# Fitting a nanobody to an HNH endonuclease

A surface that mixes charged side chains with aromatic and aliphatic ones poses two chemical problems at once. A binder must cover the nonpolar patches closely, yet leave the nearby charges either in water or paired with a partner. The target here, an HNH endonuclease from Enterococcus (possibly one domain of it), presented such a surface on its helices and neighbouring loops.

Target sequence: MPIDSFYKSKRWIKKKNAILRRYQYECQESKRYGIRVKAEMVHHIYPRKEYPELAFVDWNLLPLTHKKHNMFHDRENDEIIGEGLYWQRKRQKEFERWKKDRESPPPFEI

The binder was a nanobody (VHH) of 114 residues.

Starting sequence: QVQLQESGGGLVQAGGSLRLSCAASGSITSIDSMGWYRQAPGKQREFVAISYLNKYSPAGSVKGRFTISRDNAKNTVYLQMNSLEPEDTAVYYCNVLQDDDEYWGQGTQVTVSA

The two are predicted to dock like this:
Amino acid sequence: MPIDSFYKSKRWIKKKNAILRRYQYECQESKRYGIRVKAEMVHHIYPRKEYPELAFVDWNLLPLTHKKHNMFHDRENDEIIGEGLYWQRKRQKEFERWKKDRESPPPFEI
Amino acid sequence: QVQLQESGGGLVQAGGSLRLSCAASGSITSIDSMGWYRQAPGKQREFVAISYLNKYSPAGSVKGRFTISRDNAKNTVYLQMNSLEPEDTAVYYCNVLQDDDEYWGQGTQVTVSA
């Protein structure tokens, strides 16, 4: 598998390690079922390809095993599927707030 | 709080069909996702299907055989299980997400005999 240069960057490696440490190095999907398994990677809940501005945003980052991460993706349709949709819903409020903030300031902010 | 009640489980011969239902009640505001999971004896609980934002996504192992559907007026999710195999034998659990809170049902037993 070719390695995307983003995932080699020092900024990403530092963020990934911080996120892993915050979650005690536990796969968060497995934790839903009471299973403690070491996370192997950090998943972008809202994909980086579509949302590059969320690449380093903490609420968008989720420790997983590779097995669970693979189950979140439909490689044929390039979509988030299955349990990945659960996590998108769980972060939907943060996502909608982020979208509103990037459009323009509220009329009464100034 | 949200209460979940599964129904429709039972014993069925291989090749048969069952339809599971899960009704949500209690402090319902806006149910964001509903889904089905299962746990076979001696195995870890696994994902079966989810309904979220008008998307319906089955697990690969049941794709083409199981169909999830949702009745928002009744706050009920359904799992239509066709072409059942003995390997589908498990306790099936309903799962609901509302406002960051995850709720699980008590489960309904599905047993598929050869």

All structures and outcomes were computed, not measured, so each comparison is a prediction of binding based on a modelled interface. Residues are numbered sequentially along each chain, not by an antibody scheme. Each trial edited the working design, meaning the best one so far.

## Trial 1: S33->V

The edit S33->V, in the binder's CDR1, scored far above the starting design, which the model had been unable to place reliably. V33 rested against target R89. Arginine has a hydrocarbon stem beneath its charged tip, and valine probably gave that stem a better nonpolar partner than serine had. This variant became the working design.

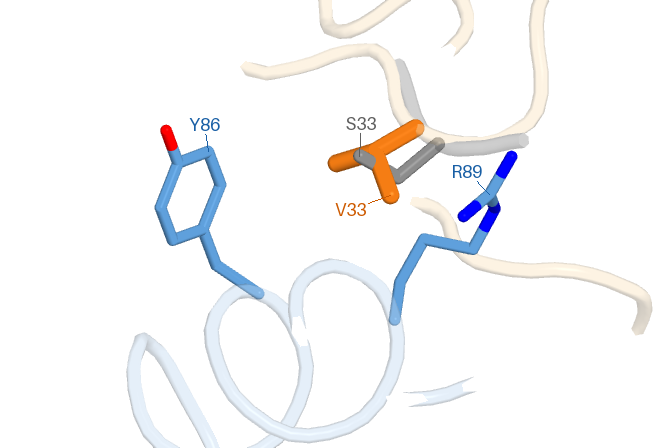
Binder edit S33->V beside target Y86 and R89, with the old side chain gray, the new one orange and target residues blue. Throughout, dashed lines are the polar contacts of just the one model drawn; the description keeps to bonds found in a majority of the models.

## Trial 2: D100->G

With D100->G in CDR3, the variant scored below the working design and was dropped. The backbone hydrogen bond to target K90 survived, but binder Y37 lost contact with target E83. Glycine may have loosened the loop, or removed a helpful negative charge near the lysine.

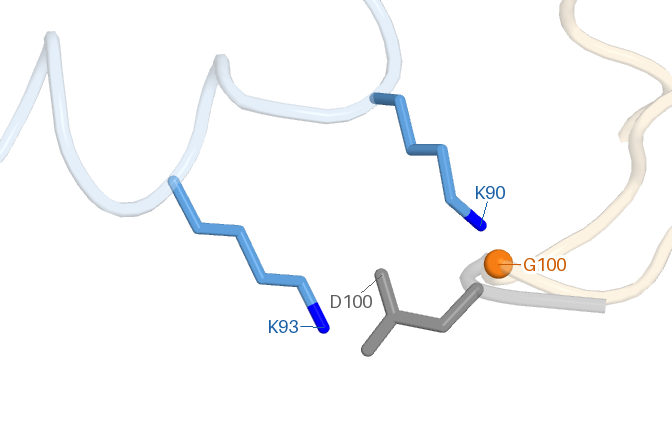
Binder edit D100->G with target K90 and K93.

## Trial 3: V33->I, S57->Y

Combining V33->I with S57->Y in CDR2 scored far below the working design. I33 reached target Y86 as well as R89. Y57 lay against target L85, but serine's hydrogen bond to the backbone of target G82 was gone, and binder I50 left Y86. The added bulk may have disturbed the fit, though neither edit was tested alone.

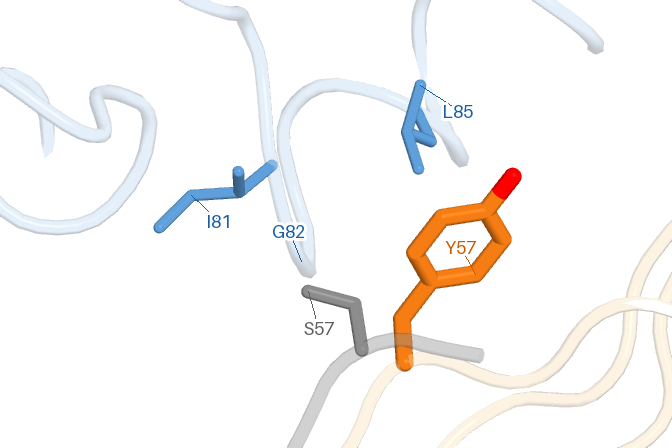
Binder edit S57->Y with target I81, G82 and L85.

## Trial 4: L97->E

The CDR3 edit L97->E scored far below the working design. Leucine had nestled against target Y86, R89 and K90, whereas the glutamate variant had no reliable placement. Two basic neighbours might seem to invite an acid, but the result suggested that this spot was better treated as a nonpolar surface, formed by a ring and two hydrocarbon stems.

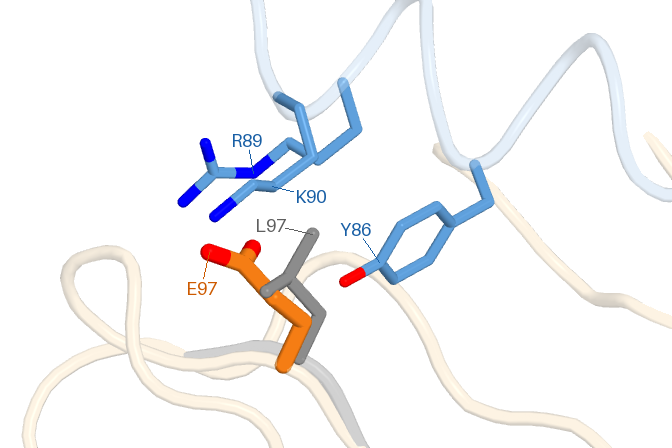
Binder edit L97->E with target Y86, R89 and K90.

## Trial 5: I50->P, E102->R

Together, I50->P in CDR2 and E102->R in CDR3 scored far below the working design, and the binding arrangement became uncertain. I50 had touched target G82 and Y86. E102 had formed a salt bridge with target R32, while both hydrogen bonding to Y86 and lying against it. Arginine could have repelled R32, and proline could have distorted the binder's strand.

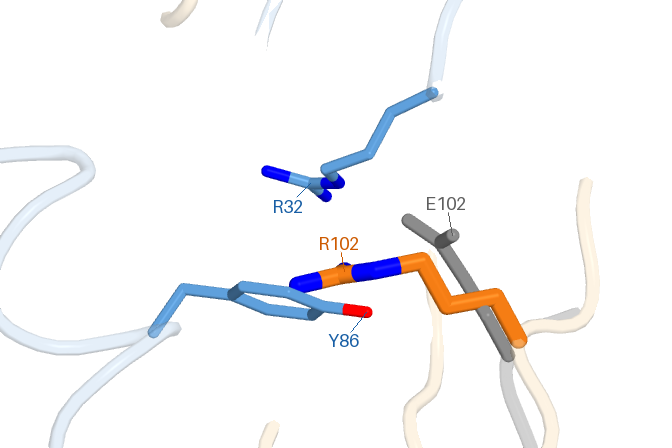
Binder edit E102->R with target R32 and Y86, the variant overlaid on the earlier design's pose.

## Trial 6: V33->Q, Y52->Q, K55->L, E102->D

A variant carrying V33->Q, Y52->Q, K55->L and E102->D scored far below the working design. Binder position 33 shifted from target R89 to Y86, and positions 52 and 55 both lost target L85. D102 kept glutamate's contacts. Elsewhere, binder W104 gained a hydrogen bond to the backbone of target R32, but Q44 left target I35, and I50 left G82 and Y86. Thinner nonpolar coverage was a plausible cause.

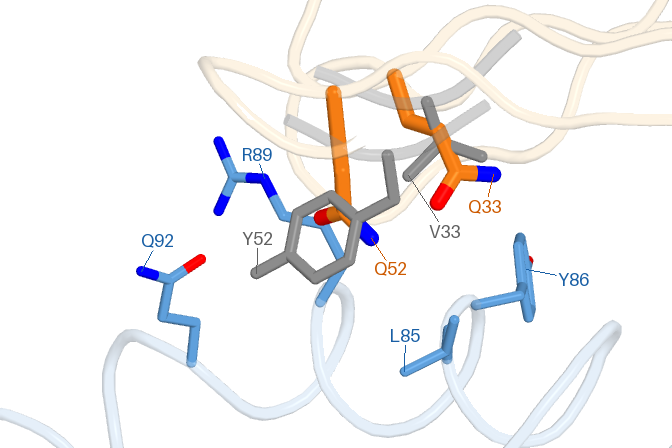
Binder edits Y52->Q and V33->Q with target L85, Y86, R89 and Q92.

## Trial 7: E102->Y

On its own, E102->Y scored far below the working design. Tyrosine touched target R32 and Y86 and still hydrogen bonded to Y86, but a neutral ring could not keep the salt bridge. Binder Y37 and R45 also lost target E83 and Y33, respectively. Aromatic contact was apparently a poor substitute for the charge pair.

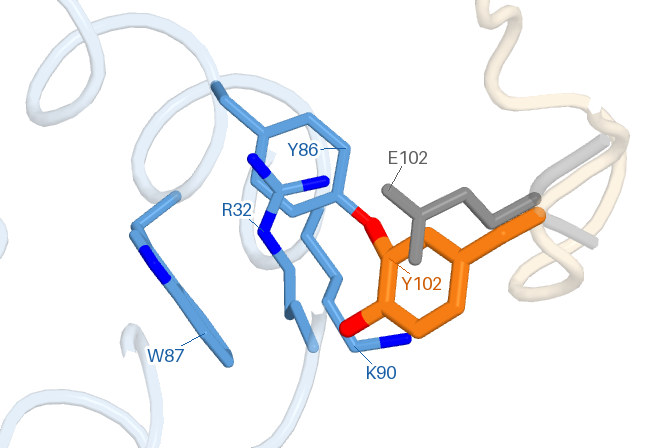
Binder edit E102->Y with target R32, Y86, W87 and K90.

## Trial 8: L97->W

Enlarging L97->W left the variant scoring far below the working design. Tryptophan kept target Y86 and R89 but not K90. Although binder I50 gained target L85, two hydrogen bonds disappeared: binder N95 to target R32, and the D100 backbone to K90. The large ring probably displaced CDR3, suggesting that size mattered here as well as nonpolar character.

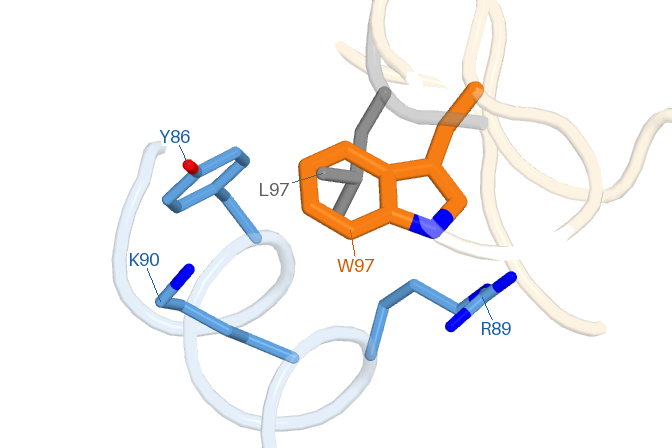
Binder edit L97->W with target Y86, R89 and K90.

## Trial 9: L53->K, Y56->R

The CDR2 pair L53->K and Y56->R scored above the working design and was carried forward. Neither original residue had held a steady contact. Afterwards, K53 only grazed target Q92 and R56 still had no consistent partner, so the contacts did not explain the gain.

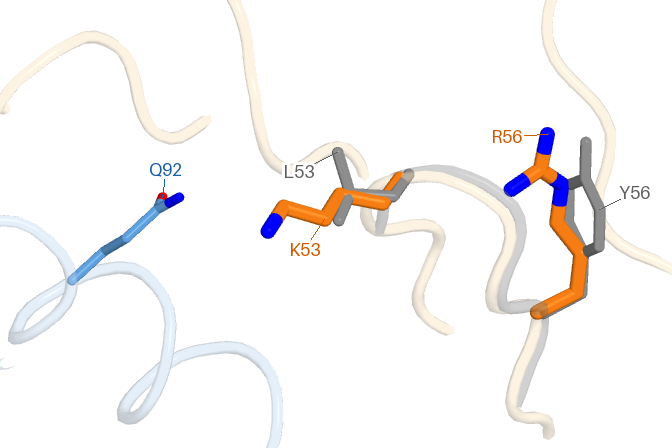
Binder edits L53->K and Y56->R with target Q92.

## Trial 10: Y52->F, L97->V, D99->F, D100->Y

The set Y52->F, L97->V, D99->F and D100->Y scored far below the working design. F52 touched target L85 and R89 but lacked the hydroxyl that had bonded to Q92. The shorter V97 kept only Y86. F99 gained a backbone hydrogen bond to R89, and Y100 traded the bond to K90 for packing and a backbone bond at target K93. Binder I50 gained L85, while N95 lost target R32. The new contacts apparently did not make up for those lost.

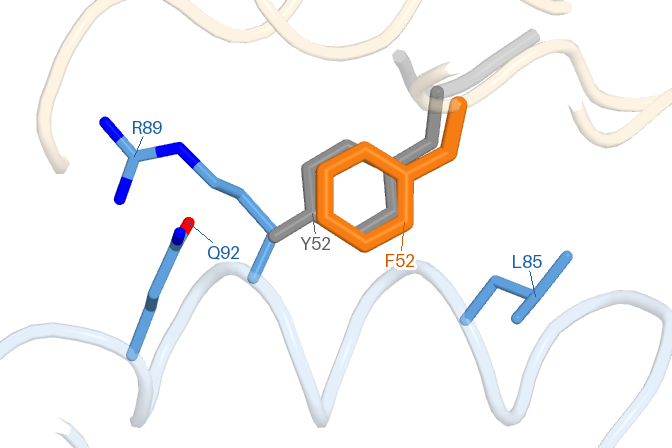
Binder edit Y52->F with target L85, R89 and Q92.

## Trial 11: D32->N, S57->R, D99->K, E102->D

Applying D32->N, S57->R, D99->K and E102->D gave a variant that scored far below the working design. In CDR1, the salt bridge to target R89 became a neutral hydrogen bond. R57 paired with target E79 and touched L85, but gave up the bond to G82. K99 lost a marginal contact with R89, and D102 kept its salt bridge to target R32 without the hydrogen bond to Y86. Any of these losses could have contributed.

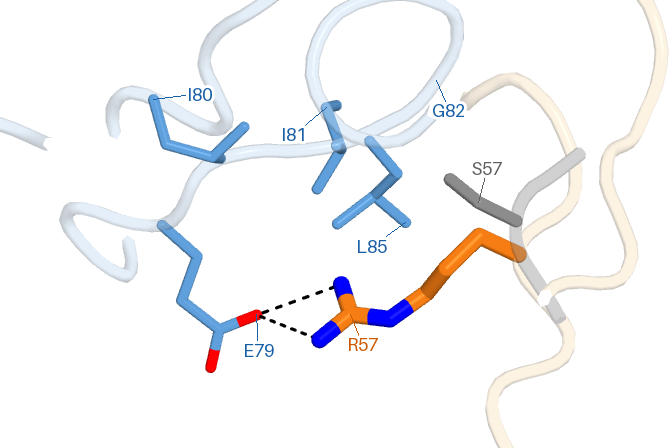
Binder edit S57->R with target E79, I80, I81, G82 and L85.

## Trial 12: M34->A, I50->N, N54->T, D99->G

The combination M34->A, I50->N, N54->T and D99->G scored above the working design and replaced it. N50 gave up isoleucine's contact with target Y86 but stayed against G82 and hydrogen bonded to its backbone, which glycine leaves accessible. Binder V33 now reached Y86, F47 reached target M71, and K55 formed a salt bridge with target E79. Positions 34 and 54 remained without steady contacts, and 99 still only brushed R89. The interface may have settled more closely, but no single edit could be credited.

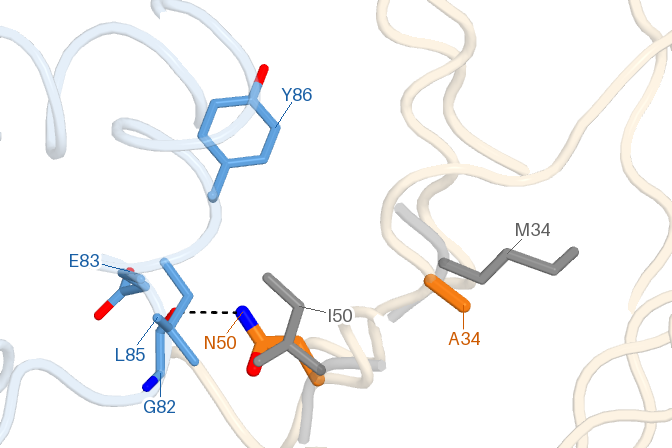
Binder edits I50->N and M34->A with target G82, E83, L85 and Y86.

## Trial 13: N50->A, Y52->K, L97->Y, G99->P

With N50->A, Y52->K, L97->Y and G99->P, the variant scored far below the working design. No dependable complex emerged. Alanine could not supply asparagine's side-chain hydrogen bond to target G82, and lysine put a positive charge where a ring had covered target L85 and R89. Tyrosine and proline may also have crowded and constrained CDR3.

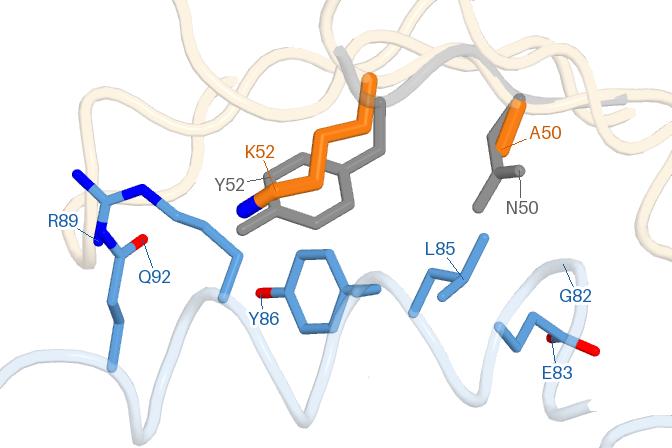
Binder edits Y52->K and N50->A with target G82, E83, L85, Y86, R89 and Q92, the variant overlaid on the earlier design's pose.

## Trial 14: E102->Y

Repeated on the updated working design, E102->Y again scored far below it. This time the model could not settle on a placement. The same result in two backgrounds strengthened the inference that glutamate's pairing with target R32, alongside its bond to Y86, helped anchor the binder.

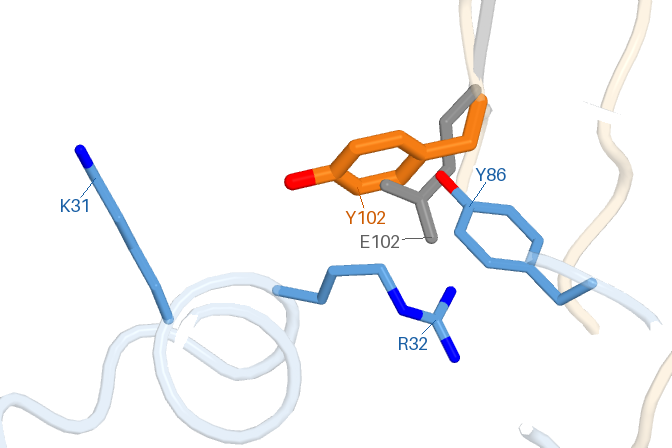
Binder edit E102->Y with target K31, R32 and Y86.

## Trial 15: D32->Y, V33->Q, S57->T, E102->W

The edits D32->Y, V33->Q, S57->T and E102->W together scored far below the working design, leaving the binder's position unresolved. They removed the acids paired with target R89 and R32, put a polar group in place of the valine against Y86 and R89, and added a branch beside I81 and G82. Losing both charge pairs was a likely but unproven cause.

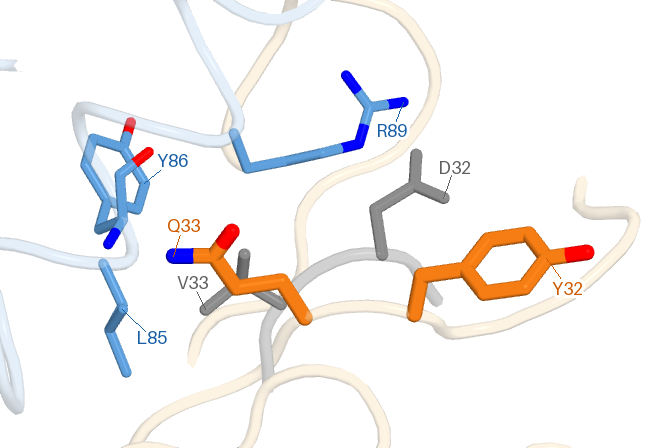
Binder edits V33->Q and D32->Y with target L85, Y86 and R89, the variant overlaid on the earlier design's pose.

## Trial 16: S57->I, N95->T

Pairing S57->I with N95->T in CDR3 scored far below the working design. I57 touched target I81 and G82 but had no hydroxyl to bond to the G82 backbone. T95 lost asparagine's hydrogen bond to target R32, and binder K55 lost its salt bridge to target E79. Nonpolar contact seemingly could not replace these directional interactions.

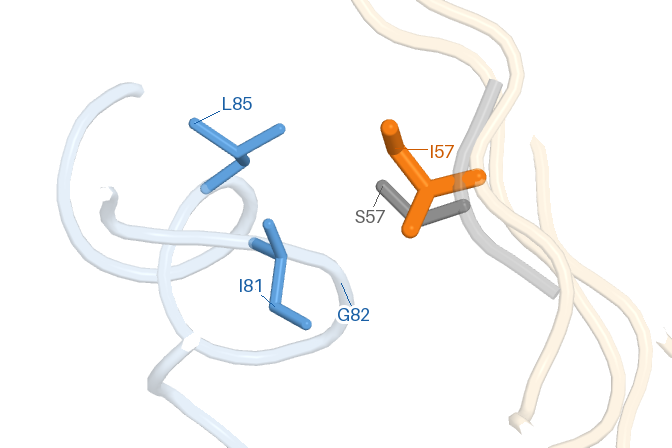
Binder edit S57->I with target I81, G82 and L85.

## Trial 17: T29->S, V33->S, N50->I, Q98->D

The variant with T29->S, V33->S, N50->I and Q98->D scored far below the working design. Binder positions 29 and 98 had no steady contacts before or after. S33 kept target R89 but lost Y86, while I50 touched G82, L85 and Y86 without the backbone hydrogen bond. The F47 contact with target M71 and the K55 bridge to E79 also vanished. Restoring the two starting residues at 33 and 50 probably undid earlier gains.

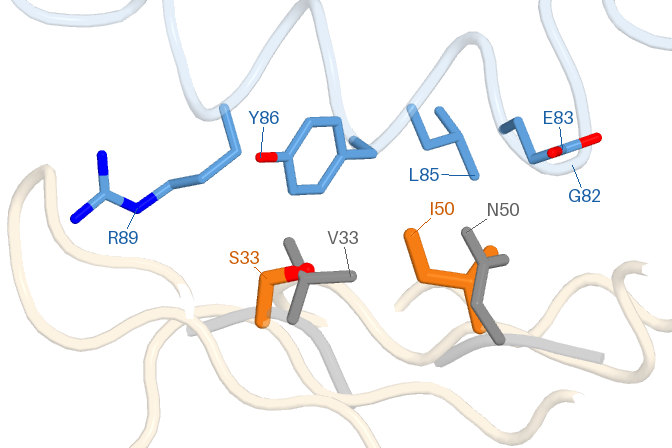
Binder edits N50->I and V33->S with target G82, E83, L85, Y86 and R89.

## The resulting design and what the predictions favor

The best design came from trial 12. It carried S33->V, M34->A, I50->N, L53->K, N54->T, Y56->R and D99->G, scored far above the start, and had a confidently predicted interface.

Final sequence: QVQLQESGGGLVQAGGSLRLSCAASGSITSIDVAGWYRQAPGKQREFVANSYKTKRSPAGSVKGRFTISRDNAKNTVYLQMNSLEPEDTAVYYCNVLQGDDEYWGQGTQVTVSA

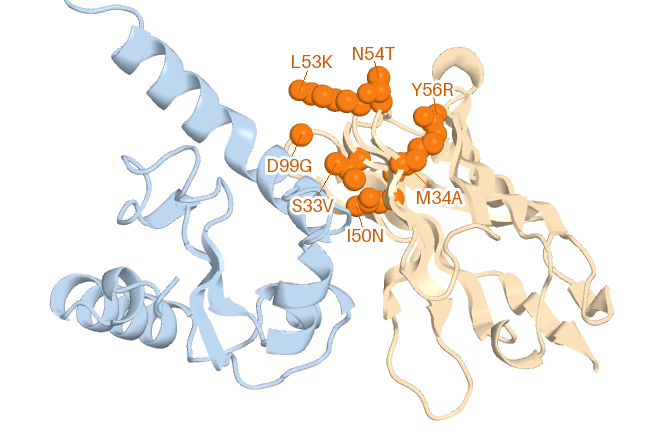
The whole final complex, with the target pale blue, the binder pale orange and side chains that differ from the start as orange spheres.

The predictions favored nonpolar cover for the target helix bearing L85, Y86, R89 and K90. The binder supplied it with a compact valine at 33, an aromatic ring at 52 and a leucine at 97. Its framework extended the interface: F47 met target M71, G82 and E83; Y37, R45 and W104 met target Y33; and Q44 met target I35.

Around this patch, the predictions favored well-placed polar partners. Binder E102 and D32 paired with target R32 and R89, respectively, and K55 with target E79. Binder N95 and Y37 hydrogen bonded to target R32, the D100 backbone to K90, and the small polar N50 and S57 to the backbone of G82. The single-edit evidence was strongest for positions 33, 97 and 102, while most other preferences rested on combined edits.

The changes to avoid, on these predictions, were an acid or a large ring at binder 97, loss of the acid at 102, a return to serine at 33, glycine at 100 and, less certainly, larger side chains at 57.